The starting design was a 122-residue nanobody that sat against a largely helical face of its target, a putative iron-only hydrogenase system regulator from Bacillota.

Target sequence: MEDEKRLGIVGIFVEDLEQADGVNDVIHESSSIVVARMGIPYKEREVSVISLLVDGTADEINALTGSLGRIPSVSVKSMLRKDK

Starting design: QVQLVESGGALVQPGGSLRLSCAASGFTGEIILERWYRQAPGKEREWVAGIRAVGSKTSYEDSVEGRFTISRDDARNTVYLQMNSLKPEDTAVYYCTKLIHLEETNKAEKYWGQGTQVTVSS

In silico complex, binder last:
């Protein structure tokens, strides 16, 4: 059905560390679908790397990744578990 | 210059309702995320509700869920907070925030309003 939950991974690179607060706010807004968060600011390469384990509907996951994609210097991709 | 203007705060009796609004102007860009926070005297500012422009997904702090409704009007760059069944514990200065991707700077910046006072008292 249309609102079935999907398990997935969302990978995020934040190239401009001044954008980190906005990124964290967007992630917090989706806390209901975030099962786990892994990542650190990696100062040696001047990038923040974040990996999220998510469990949510396609609409919820798309709202998260779409919102992150509106932040300049943020790269975001998701990989959803195949569901048959 | 980006300007956020809040309105709608008032004195109201317990059980009453208020609608807050927060309009943004002075920018070219996209609104990403809009939130309401509140701060009672002597307490830390706390998050109340949020709405994402993408998908118009909403979220609420547990103590207000079911009583408060956040919504947005894209045409007016305005976010609203409809507050029903107000309690004395809802007394606070309410602030809106907007995370906005500014075309001129190509950065996402967070802006705060100046606040609007809500007082719930018998």
């Amino acid at each position: 059905m249309e609102d079935e939950k999907r398990l997935g991974i969302v990978g995020i690179f934040v190239e401009d560390l001044e954008q980190a607060d906005g990124v964290n706010d967007v992630i917090h807004e989706s806390s209901s679908i975030v099962v786990a968060r892994m990542g650190i600011p990696y100062k040696e390469r001047e990038v923040s790397v974040i990996s999220l384990l998510v469990d949510g509907t396609a609409d919820e996951i798309n709202a998260l990744t779409g919102s992150l994609g509106r932040i300049p210097s943020v790269s975001v991709k998701s990989m959803l578990r195949k569901d048959k | 210059q980006v300007q956020l203007v809040e309105s709608g705060g008032a004195l109201v009796q317990p059980g009453g309702s208020l609608r807050l609004s927060c309009a943004a102007s002075g920018f070219t860009g996209e609104i990403i995320l809009e939130r309401w926070y509140r701060q009672a005297p002597g307490k830390e500012r706390e998050w109340v509700a949020g709405i994402r422009a993408v998908g118009s997904k909403t979220s609420y702090e547990d103590s207000v869920e079911g009583r408060f409704t956040i919504s947005r009007d894209d045409a007016r760059n305005t976010v609203y907070l409809q507050m029903n069944s107000l309690k004395p514990e809802d007394t606070a200065v309410y602030y809106c925030t907007k995370l906005i991707h500014l075309e001129e700077t190509n950065k996402a910046e967070k802006y705060w309003g100046q606040g609007t006072q809500v007082t719930v008292s018998s």

All structures were computed rather than measured, so every effect on binding is a prediction. Residues are numbered sequentially along each chain, not by an antibody scheme.

All three binding loops met the target. CDR1 spanned two helical stretches, one bearing Asp25 and Glu29 and the other Ser67 and Arg70. CDR2 lay near target Ser30 and Ala63, while CDR3 reached target Glu18, Gln19 and the loop residue Pro72. Each design was compared with the current lead, initially the starting design.

The first swap, I32H, replaced a CDR1 isoleucine that rested against target Ser67, Arg70 and Ile71. Predicted binding deteriorated sharply, and the binder could not be placed reliably. A flat, polar ring may have been a poor substitute for an aliphatic side chain here.

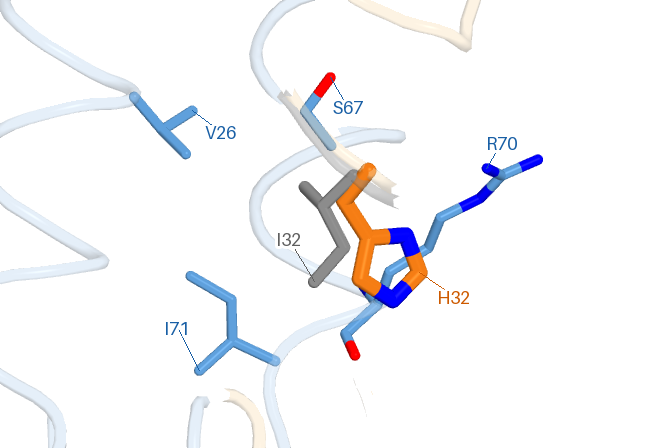
I32H overlaid on the lead's pose near target Val26, Ser67, Arg70 and Ile71, with the old side chain gray, the new one orange and target residues blue. Dashes in these pictures mark polar contacts in a single prediction; the discussion ignores those that don't recur across predictions.

E30D shortened the CDR1 glutamate that formed a salt bridge with target Arg70. Checked in silico, it looked like a wash, and the lead was retained. Asp30 made no lasting contact, suggesting that the bridge contributed little.

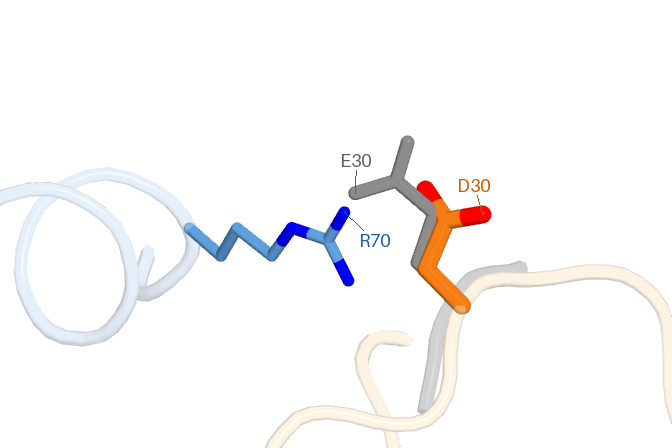
E30D beside target Arg70.

R35H replaced a CDR1 arginine that formed salt bridges with target Asp25 and Glu29 and hydrogen bonds with His28 and the Asp25 backbone. The swap yielded a binder predicted to be equivalent to the lead and was not kept. His35 made only a hydrogen bond to Glu29, so the wider network appeared dispensable.

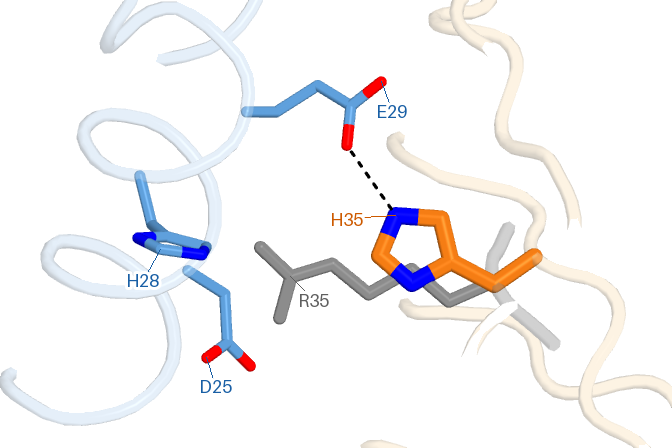
R35H with target Asp25, His28 and Glu29.

In CDR3, H101R altered a histidine lying against target Pro72. Following this swap, the binder was expected to bind far more weakly. No dependable pose emerged, but a long, charged chain may have fitted the proline less well than a compact ring.

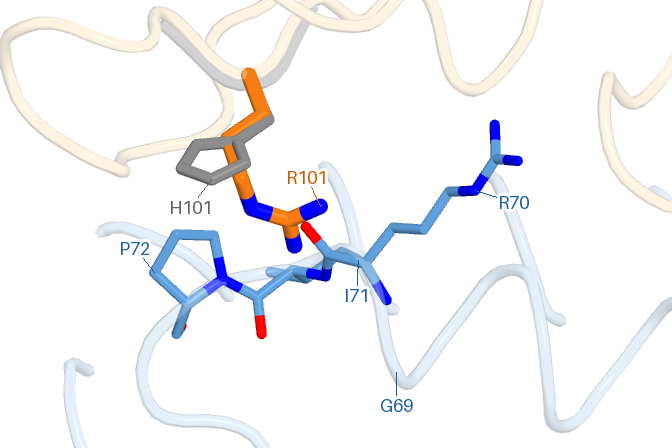
H101R overlaid on the lead's pose near target Gly69, Arg70, Ile71 and Pro72.

K107R + A108V changed two CDR3 neighbors. Lys107 paired with target Glu18, while Ala108 touched target Ile71 and made a backbone hydrogen bond to Gln19. Computed binding deteriorated greatly. The binder's placement was uncertain, and this design alone could not separate the two effects.

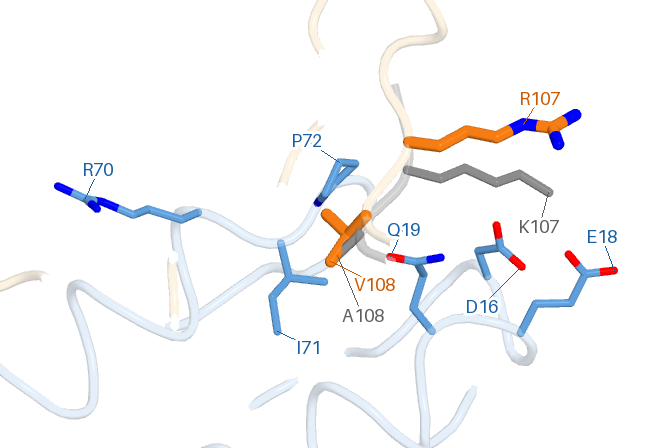
K107R + A108V overlaid on the lead's pose near target Asp16, Glu18, Gln19 and Ile71.

I32Y put tyrosine in place of the isoleucine beside target Ser67, Arg70 and Ile71. In silico, it looked like a severe downgrade. No convincing complex formed, possibly because the space between the helices could not take a large ring.

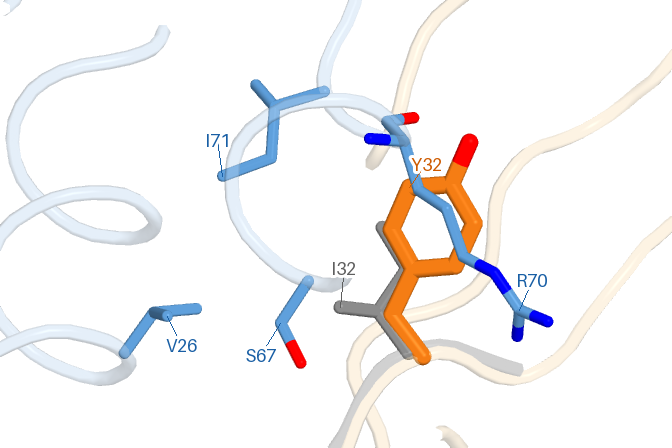
I32Y overlaid on the lead's pose near target Val26, Ser67, Arg70 and Ile71.

E109K reversed the charge of a CDR3 residue with no persistent target contact. It yielded a binder predicted to be tighter, which became the current lead. Lys109 made no persistent contact either, while binder Arg35 lost its bond to the Asp25 backbone and Ala108 its contact with Ile71. These changes did not explain the gain, although a more positive binder may have suited this acidic face at longer range.

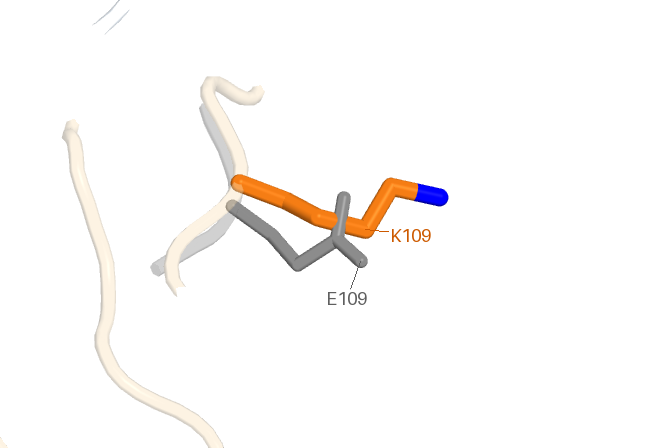
E109K, with no target residue near enough to be drawn.

With Lys109 carried forward, L33Q replaced the CDR1 leucine nestled against target Asp25, Val26 and Glu29. The resulting binder was predicted to bind much more weakly and had no reliable pose. A polar amide probably covered this stretch of helix less well than leucine.

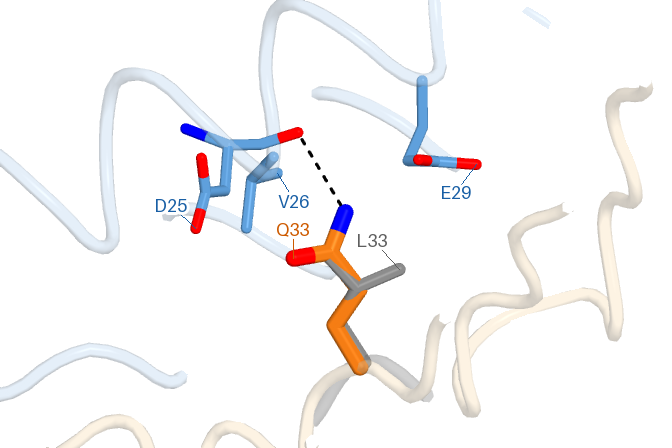
L33Q with target Asp25, Val26 and Glu29.

R52W changed the CDR2 arginine that lay along target Glu29 and hydrogen-bonded to Ser30. Modelled binding fell steeply, leaving no trustworthy pose. The rigid indole was plausibly too bulky for the site.

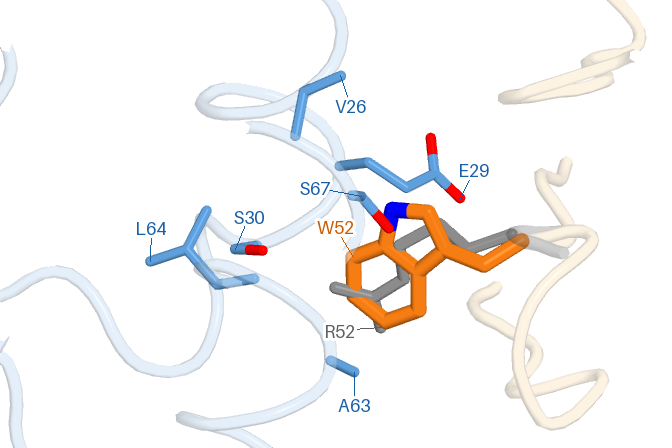
R52W among target Val26, Glu29, Ser30, Ala63 and Ser67.

I32T + S59G altered both the isoleucine against target Ser67, Arg70 and Ile71 and a CDR2 serine hydrogen-bonded to target Glu29. Computationally, the pair looked like a major downgrade. The complex was poorly defined, and reduced nonpolar contact, a missing hydrogen bond or a more flexible backbone could each have contributed.

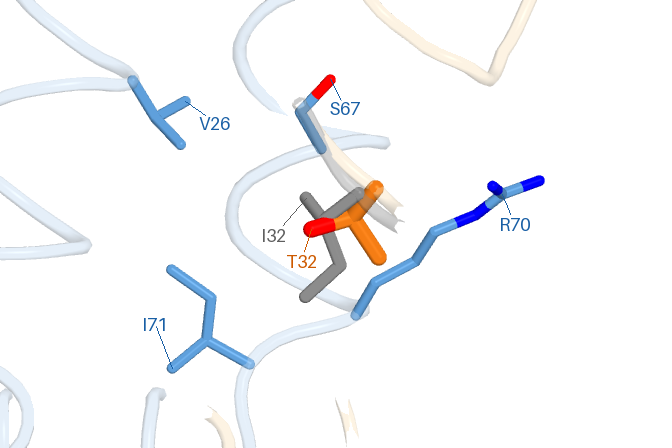
I32T overlaid on the lead's pose near target Val26, Ser67, Arg70 and Ile71.

A108L enlarged the alanine whose remaining contact was its backbone hydrogen bond to target Gln19. The swap yielded a far looser binder in the prediction. No pose could be assigned with confidence, but leucine may have crowded a spot where the backbone approached the target closely.

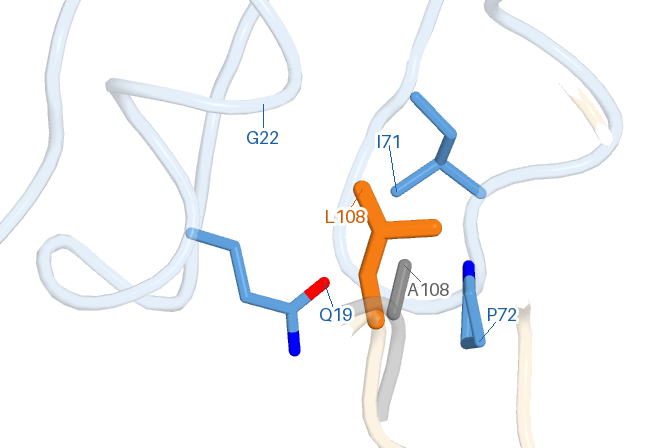
A108L with target Gln19, Gly22, Ile71 and Pro72.

A108D put an acid at the same position beside target Gln19. Following this swap, the binder was expected to bind far more weakly, again without a settled pose. A carboxylate was probably ill-suited to the nonpolar surface of target Ile71 and Pro72.

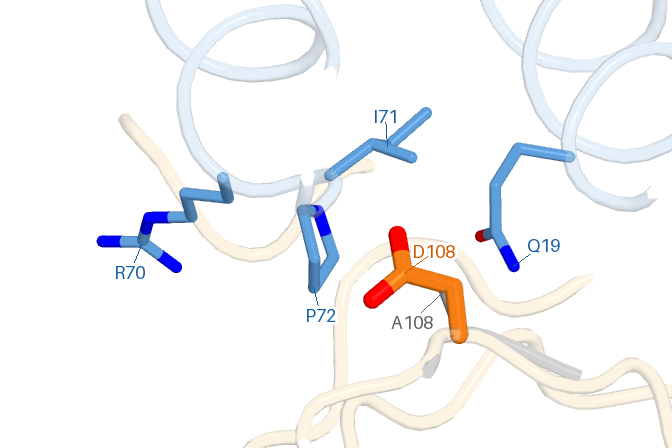
A108D overlaid on the lead's pose near target Gln19, Arg70, Ile71 and Pro72.

R52Q exchanged the arginine contacting target Glu29 and Ser30 for a shorter, neutral residue. Predicted binding improved, and this design became the current lead. Gln52 kept both contacts, touched target Ala63 and added a hydrogen bond to Ser67. Elsewhere, binder Arg35 regained its bond to the Asp25 backbone, and binder Lys57 settled against target Glu60. A smaller, uncharged side chain seemed to fit better between the helices.

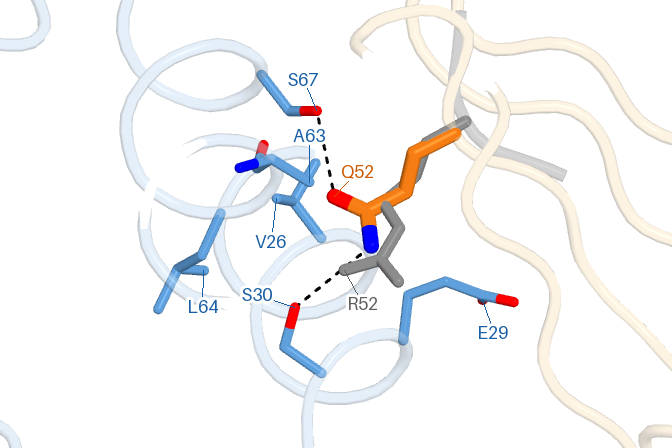
R52Q among target Val26, Glu29, Ser30, Ala63 and Ser67.

Q52L + T105V replaced that glutamine, with its bonds to target Ser30 and Ser67, along with a CDR3 threonine that had no stable target contact. Checked in silico, the pair looked like an upgrade and was carried forward. Leu52 gave up the hydrogen bonds and lay against target Val26, Glu29 and Ala63, while binder Leu33 lost contact with Val26. Val105 found no stable partner. Nonpolar packing at position 52 was a plausible cause, but neither swap was tested alone.

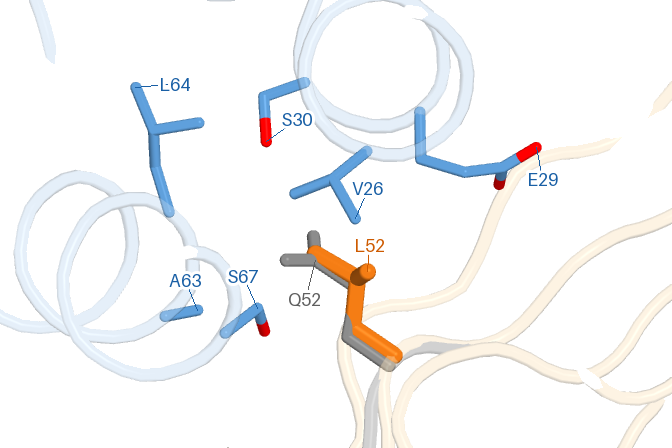
Q52L among target Val26, Glu29, Ser30, Ala63 and Ser67.

H101T + A108E changed the histidine on target Pro72 and the alanine bonded to target Gln19. Applied to the lead, the pair yielded a binder computed to be much looser. Thr101 only grazed target Arg70 and Pro72, and Glu108 lay on Ile71 and Pro72 without the backbone bond. Binder Lys107 lost a salt bridge to target Asp16, although Leu33 recovered its contact with Val26. Either swap could have unseated CDR3.

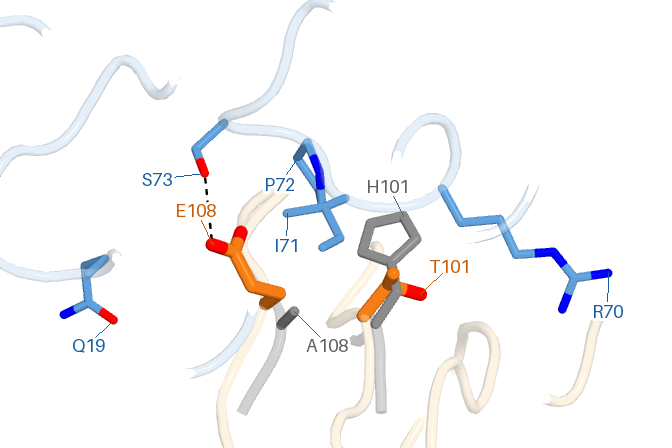
H101T + A108E with target Gln19, Arg70, Ile71 and Pro72.

A108V, now alone, added two methyl groups to the alanine bonded to target Gln19. The binder was predicted to bind about as strongly as before, and the lead stood. Val108 kept the backbone bond and touched target Ile71, while binder Ile32 lost that contact, perhaps an even trade. This cast suspicion on K107R in the earlier pair, although the background had since changed.

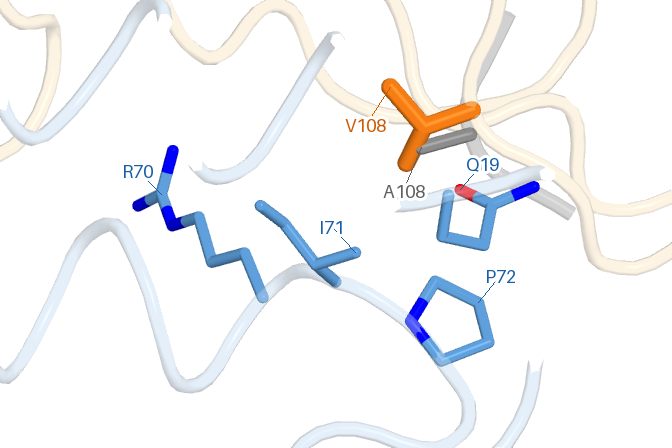
A108V with target Gln19, Arg70, Ile71 and Pro72.

The best design overall carried R52L + T105V + E109K. It ranked far above the start in predicted binding, with a confidently modelled interface.

Final design: QVQLVESGGALVQPGGSLRLSCAASGFTGEIILERWYRQAPGKEREWVAGILAVGSKTSYEDSVEGRFTISRDDARNTVYLQMNSLKPEDTAVYYCTKLIHLEEVNKAKKYWGQGTQVTVSS

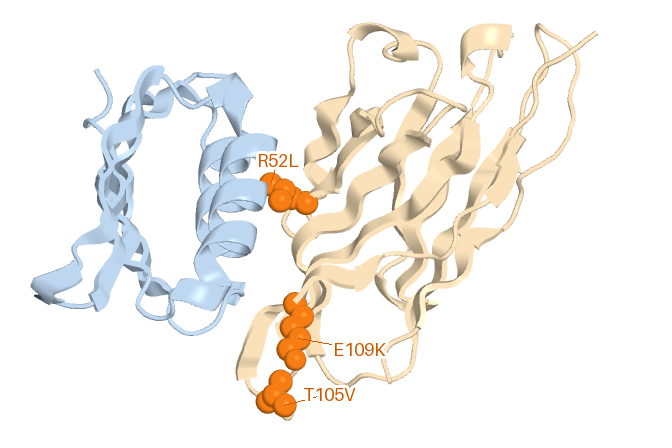
The final complex, with the target pale blue, the binder pale orange and the side chains that differ from the start as orange spheres.

Against this target, the predictions favored medium-sized aliphatic side chains at the center of the interface: binder Ile32 against target Ser67, Arg70 and Ile71, and Leu33 against Asp25 and Glu29. At binder position 52 they favored a neutral residue of moderate size, either glutamine or, better still when paired with Val105, leucine. In CDR3 they favored His101 on target Pro72, alanine or valine at 108 with its backbone bond to target Gln19, and lysine over glutamate at 109. Binder Lys107 and Lys110 paired with target acids, though neither was tested alone, while the salt bridges of binder Glu30 and Arg35 could each be lost at little predicted cost. The changes to avoid in the binder, on these predictions, were rings at 32, a polar amide at 33, tryptophan at 52, arginine at 101, and leucine or an acid at 108.